# Changes to a minibinder against a helix-turn-helix protein

The target was a helix-turn-helix domain-containing protein from Bacteroidota.

Target sequence: MKKKSIIPVKQATALAFEAMPDRFSLNNLLASARALMGRPSCTDGTITRRLRELRNEIPIKYNYRVIDNDRSIYQKIKKAA

Starting minibinder sequence: MSSSDYSDDALADRWNYIESRIGSVLQSSSDGSEAVVDDVINLLNAFLSSIDPELAENVRRFLRQNPGILARRNRRRFRRFLRLLRRVIRQ

Modelled complex:
Amino acid sequence: MKKKSIIPVKQATALAFEAMPDRFSLNNLLASARALMGRPSCTDGTITRRLRELRNEIPIKYNYRVIDNDRSIYQKIKKAA
Amino acid sequence: MSSSDYSDDALADRWNYIESRIGSVLQSSSDGSEAVVDDVINLLNAFLSSIDPELAENVRRFLRQNPGILARRNRRRFRRFLRLLRRVIRQ
């Protein structure tokens, strides 16, 4: 069985999103995802792209909207209407 | 009692045990205390270290950055987090 030392970025982003409160800052999400990956660096853009991919999955499990662009505050959307 | 399946069944049994222990800590503890966070981290770290020590350290760091997920109001969210983590470990 192959040892797994690194969580892939998309999975780390999903785990980080799950751990976030209903309202969260992007910086908190980014820090949390990086902690799970343990990588020395990865761009913010890579993580945010993966988050958008997660939001677009069917069925919807990772829904959110940006409620304050200047402060990068996100709000979870629990169920699609 | 004999065991015909070794790694997969043993891993599932160990995971279920650790999840049950964490649930007990969360039920018996005052909300949001540092002791609760430490207990959960220690339980997960003990289990994860036997699988992947680097992953164990990453999860420990993650939980210290996000102790609010362990609050009583977040119990369902934390259970979902654990289920996702289990899926990641099995891959």

All structures, and each change's effect on binding, were computed rather than measured.

## Trial 1: I to L at position 89

Changing I to L at position 89 gave a poorer predicted binder than the starting design, which was retained. Neither side chain at this helix 4 site made a lasting target contact. Binder R77 lost its salt bridge to target D22, though the contacts did not show why.

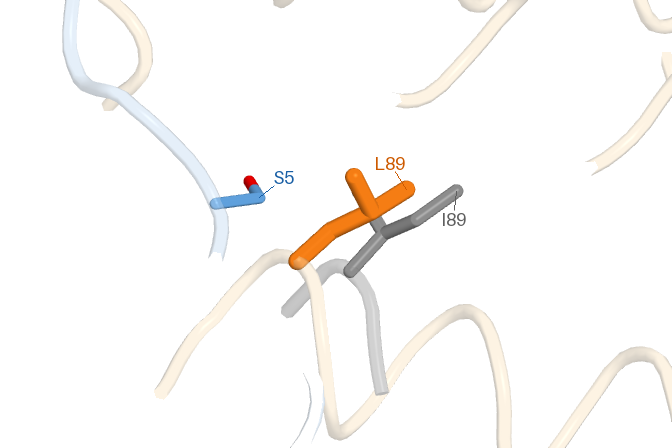
I to L at position 89 with target S5, showing the old side chain in gray, the new in orange and the target in blue. Each close-up shows one of several predicted models, with close polar atoms joined by dashes; some don't hold up in repeat predictions, and the text doesn't count them.

## Trial 2: N to Y at position 58, L to A at position 84

Predicted affinity was far lower with Y58 and A84, and both were dropped. Binder N58, in helix 3, had hydrogen-bonded to the backbone of target L36, while binder L84, in helix 4, had rested against target L15. The variant could not be placed reliably on the target. Losing either the amide or the nonpolar bulk could have been responsible.

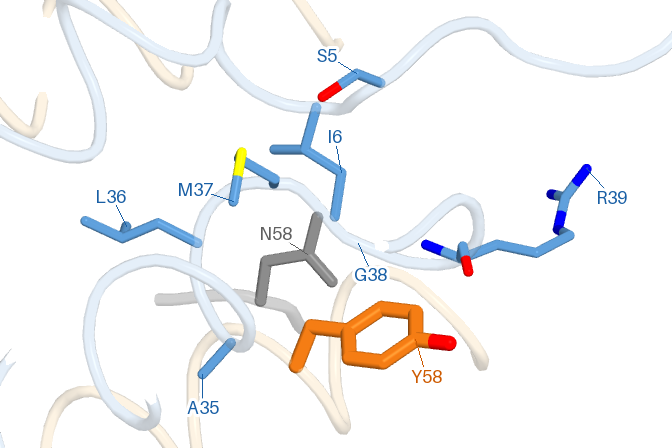
N to Y at position 58, with target S5, I6 and A35 through R39.

## Trial 3: L to E at position 11

Changing L to E at position 11 produced a better predicted binder, which became the best design so far. This helix 1 residue lay away from the target in both forms. Binder F62 lost contact with target A16, and binder R77 its salt bridge to target D22, so the contacts left the gain unexplained.

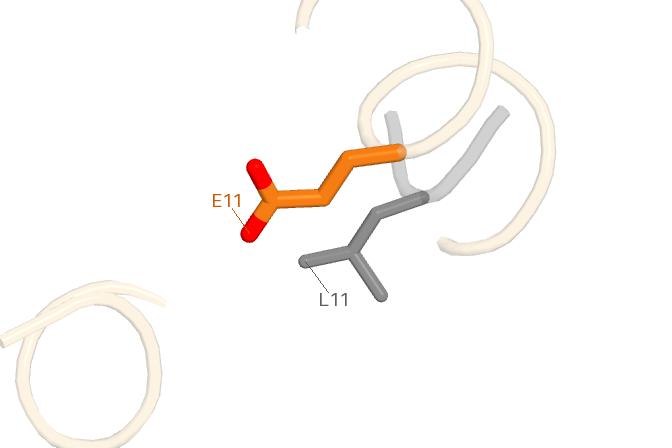
L to E at position 11, with no target residue near enough to draw.

## Trial 4: D to G at position 31

Predicted affinity stayed level with the best design so far after changing D to G at position 31, so D31 remained. Neither version of this binder loop residue engaged the target.

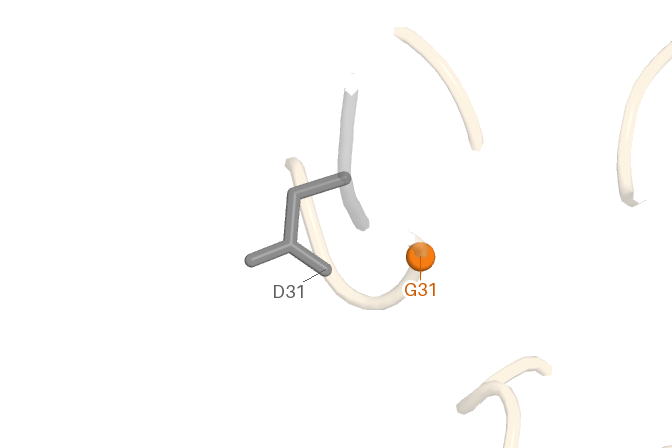
D to G at position 31, too far from the target for any of its residues to appear.

## Trial 5: D to A at position 52, R to E at position 77, L to F at position 84

Together, A52, E77 and F84 were expected to hurt binding and were discarded. Binder loop residue 52 lost its hydrogen bond to the backbone of target S5. In helix 4, R77 had spanned target E18 through P21 and bonded to the M20 backbone, whereas E77 met only target E18, a potentially repulsive pairing. Binder F84 kept target L15 and traded A14 for I7 and Q11. The binder also shifted, costing L85 and V88 their packing, so no single cause stood out.

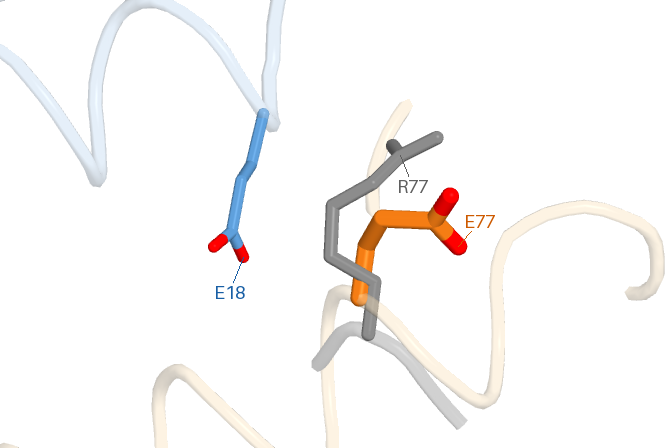
R to E at position 77 with target E18, the old binder overlaid on the new pose.

## Trial 6: N to D at position 58, L to A at position 84

The variant with D58 and A84 was a much poorer predicted binder and was set aside. No dependable bound arrangement emerged. Aspartate's side chain cannot donate a hydrogen bond as binder N58 probably did to target L36, and alanine may have been too short to cover target A14 and L15.

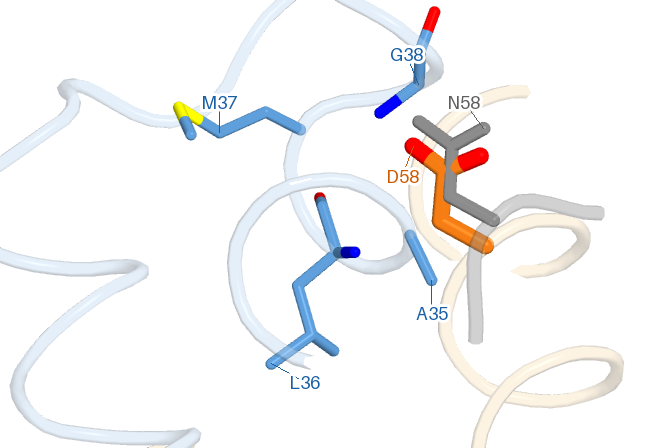
N to D at position 58, with target A35 through G38.

## Trial 7: R to K at position 80, L to I at position 85

With K80 and I85 in helix 4, predicted affinity was far lower, and neither was kept. Binder K80 preserved the salt bridge to target E18 but lost arginine's packing there. Binder L85 had contacted target L15, whereas I85 only grazed target I7. The binder moved, and its N58 lost the hydrogen bond to target L36. Since charge and hydrophobicity were conserved, side-chain shape probably mattered at one or both sites.

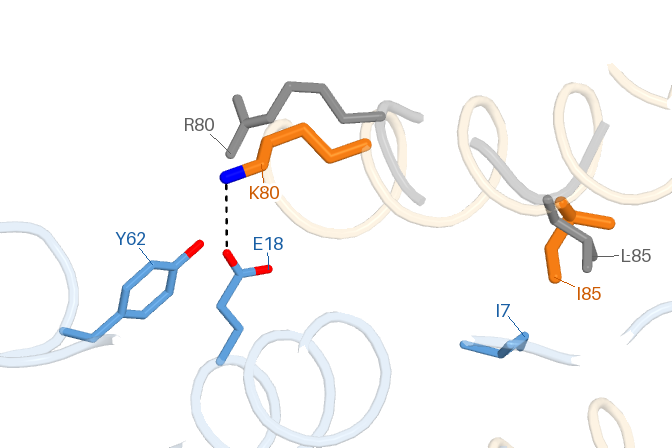
R to K at position 80 and L to I at position 85 with target I7, E18 and Y62, the old binder overlaid on the new pose.

## Trial 8: N to F at position 58, N to S at position 66, R to W at position 80

Combining F58, S66 and W80 was expected to hurt severely, and none was adopted. The original residues had supplied hydrogen bonds to target L36 and S32 and a salt bridge to target E18, respectively. Disrupting these polar anchors may explain why the variant's placement became uncertain even with binder L84 intact.

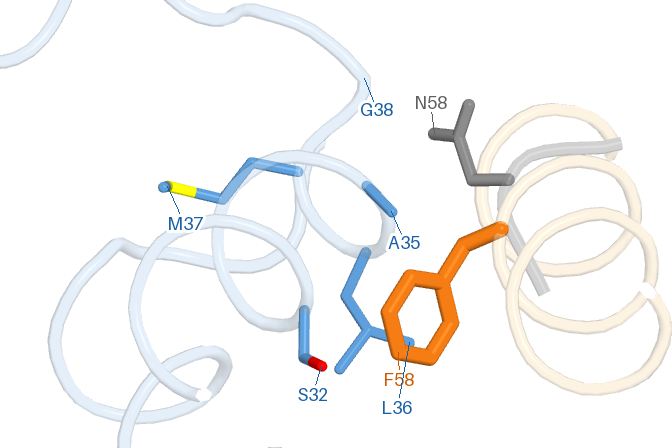
N to F at position 58 with target S32 and A35 through G38, the variant overlaid on the earlier pose.

## Trial 9: E to L at position 54, N to D at position 58, L to A at position 84

A far poorer predicted binder resulted from L54, D58 and A84, and it was dropped. Binder E54, in helix 3, had held no consistent target contact. Leucine there did not rescue the pair from trial 6, and the complex again lacked a trustworthy structure.

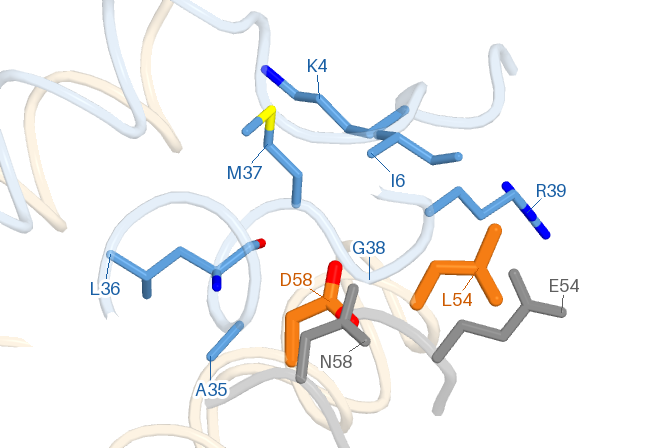
N to D at position 58 and E to L at position 54, with target K4, I6 and A35 through R39.

## Trial 10: L to F at position 55

Changing L to F at position 55 left predicted affinity about the same, and L55 stayed. Both helix 3 side chains lay against target I7, suggesting room for either hydrophobic shape. New contacts with target K4 and Q11 may have offset losses at target A35 and S32.

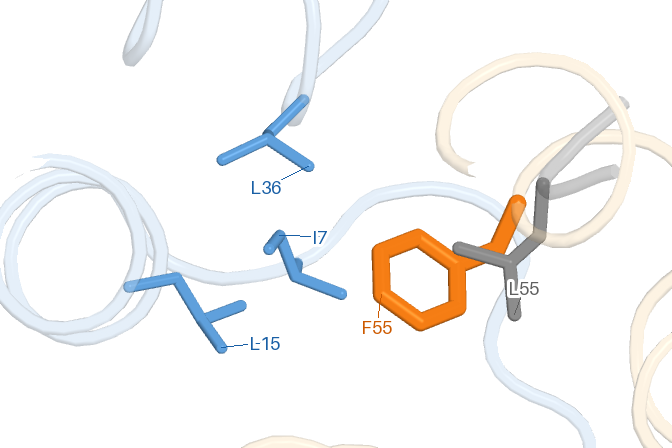
L to F at position 55, with target I7, L15 and L36.

## Trial 11: Q to F at position 65, N to Y at position 66

F65 and Y66 together were expected neither to help nor to hurt, and were not retained. In helix 3, Q65 had only brushed the target, while F65 settled against target A31 and S32. Binder loop residue 66 exchanged its hydrogen bond to target S32 for packing against A19 and M20, apparently an even trade.

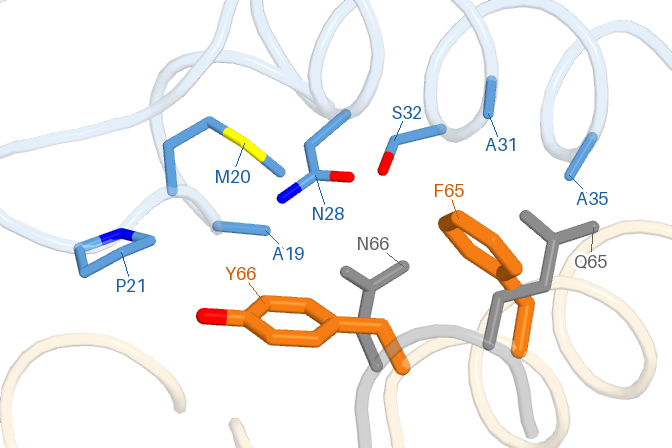
Q to F at position 65 and N to Y at position 66, with target residues including A19, M20, A31 and S32.

## Trial 12: E to S at position 54

Changing E to S at position 54 gave a comparable predicted binder, so E54 remained. Unlike glutamate, serine made steady contact with target S5. Binder Q91 gained a hydrogen bond to target Q11, but binder R61 stopped packing against target A35.

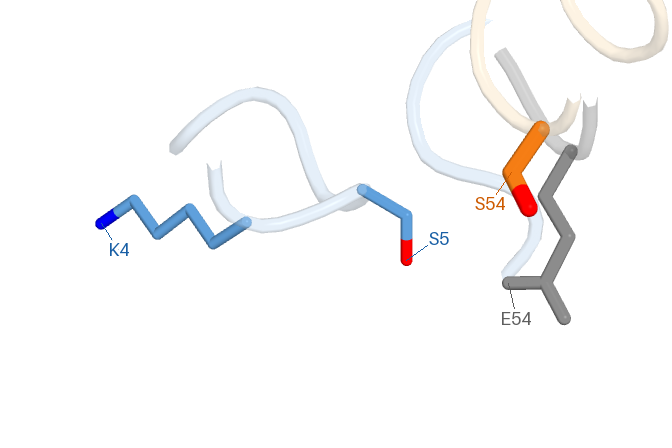
E to S at position 54, with target K4 and S5.

## Trial 13: I to A at position 22, Q to M at position 65, F to W at position 81

Predicted affinity was higher with A22, M65 and W81, and this became the best design so far. In helix 4, F81 had contacted target L15 and A19. W81 lay against target L15 and E18 and hydrogen-bonded to the L15 backbone, which tryptophan's ring NH allows and phenylalanine's ring does not. Binder M65 made firmer contact with target A31, while position 22, in helix 1, stayed outside the interface. Binder F62 regained target A16, although binder R61 and R77 lost some packing. The new hydrogen bond plausibly contributed, but no change was tested alone.

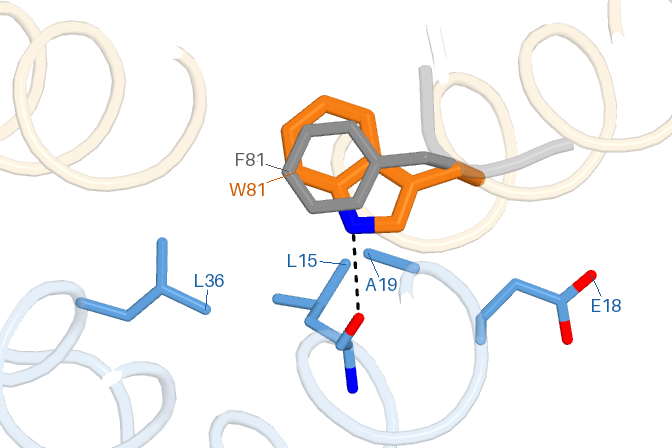
F to W at position 81, with target L15, E18, A19 and L36.

## Trial 14: D to N at position 52, L to V at position 55, L to Y at position 85

N52, V55 and Y85 made a poorer predicted binder and were discarded. Binder D52 had by now been bonding to the backbone of target K4, but N52 merely skimmed that stretch. The shorter V55 met target S5 instead of I7, while Y85 still reached target L15. Losing a negative charge near target lysines, or the nonpolar cover on I7, may have mattered.

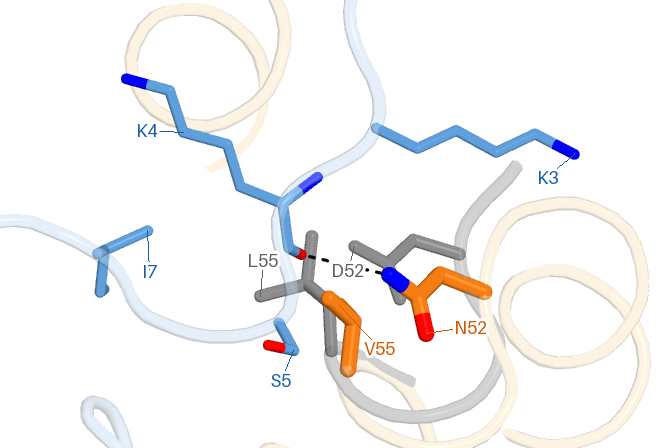
D to N at position 52 and L to V at position 55, with target K3, K4, S5 and I7.

## Trial 15: V to K at position 88, Q to E at position 91

Predicted affinity was lower with K88 and E91, so neither was kept. In helix 4, V88 had contacted target I7 and Q11, whereas K88 met P8 and Q11. The binder's terminal residue gained a hydrogen bond to target Q11, perhaps too little to repay the lost hydrophobic contact with I7.

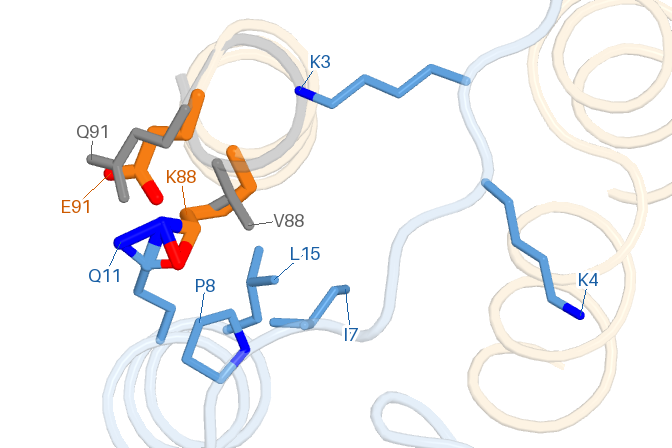
V to K at position 88 and Q to E at position 91, with target residues including I7, P8 and Q11.

## Trial 16: R to Y at position 77

Changing R to Y at position 77 was expected to make little difference, and R77 stayed. Tyrosine gave up contact with target E18 and the hydrogen bond to the M20 backbone, only glancing off target K78. Relief of repulsion between arginine and target K76 may have compensated.

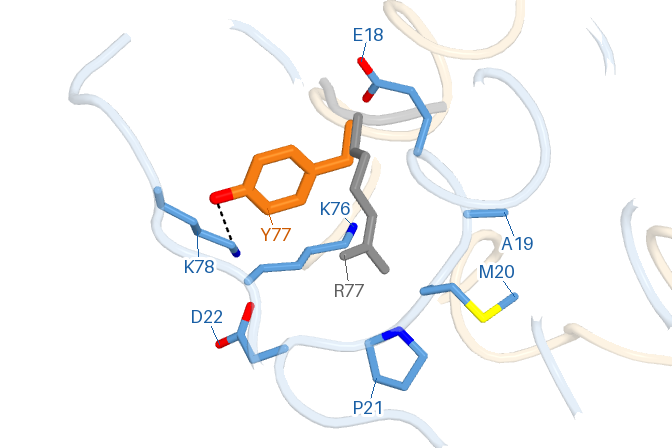
R to Y at position 77, with target E18 through D22, K76 and K78.

## Trial 17: E to I at position 19, I to L at position 89

Together, I19 and L89 were expected to help, and both entered the best design so far. Binder position 19, in helix 1, had no stable target contact in either form. L89 gained only a faint touch on target I7, and binder R77 lost packing against target E18. These contacts did not explain the gain. L89 alone had lowered predicted affinity in trial 1, hinting at a role for I19 or the intervening changes.

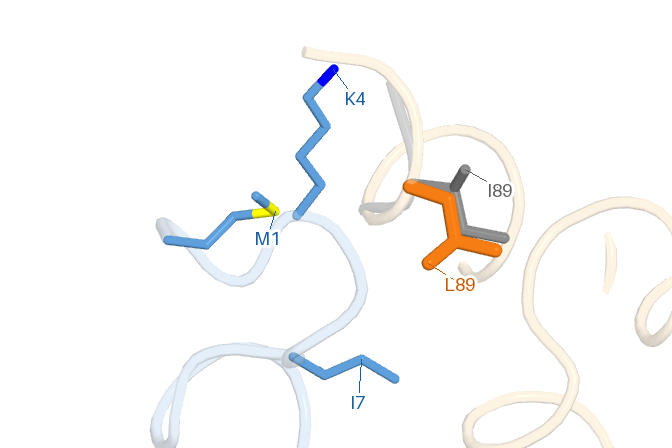
I to L at position 89, with target M1, K4 and I7.

## Trial 18: R to K at position 80, L to F at position 84

Predicted affinity was essentially unchanged with K80 and F84, which were not adopted. Binder position 80 lost its salt bridge to target E18. Binder F84 kept leucine's contacts with target A14 and L15 and added E18, possibly balancing that loss.

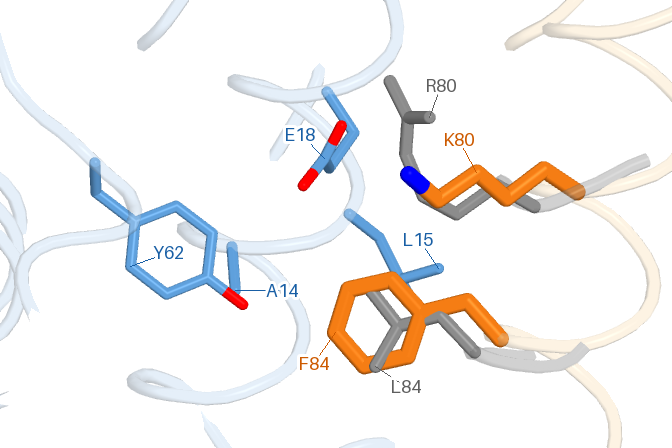
R to K at position 80 and L to F at position 84, with target A14, L15, E18 and Y62.

## The final design and the target's preferences

The best design overall came from trial 17 and was a far better predicted binder than the start, with a confidently modelled interface. It carried E11, I19, A22, M65, W81 and L89.

Final sequence: MSSSDYSDDAEADRWNYIISRAGSVLQSSSDGSEAVVDDVINLLNAFLSSIDPELAENVRRFLRMNPGILARRNRRRFRRWLRLLRRVLRQ

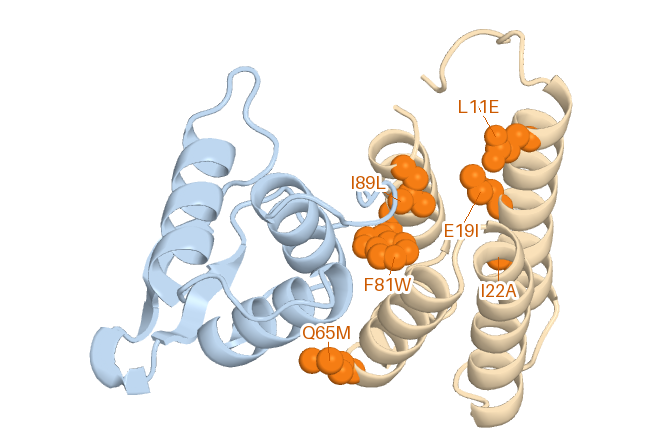
The final complex, with the target pale blue, the binder pale orange and side chains that differ from the start as orange spheres.

The predictions favored hydrophobic cover for the target's nonpolar surface: binder W81, L84 and L85 around target L15, binder L55 and V88 on target I7, and binder F62, M65 and I69 across target A16, A19, A31 and L36. Phenylalanine was tolerated at position 55 and, alongside K80, at 84. They also favored polar anchors, with binder N58 and W81 bonding to the target backbone at L36 and L15, and binder D52 bonding near target K4 and S5. Binder N66, R77 and R80 added polar contacts that appeared more exchangeable. Every gain included a helix 1 change outside the interface, so contacts were an incomplete guide.

The predictions most strongly disfavored variants that replaced binder N58, with or without alanine at 84, and the pairing of K80 with I85. Combinations that removed D52, shortened L55, or placed glutamate at 77 or lysine at 88 were also expected to hurt. These changes all came in groups, so the cautions apply most firmly to the combinations tried.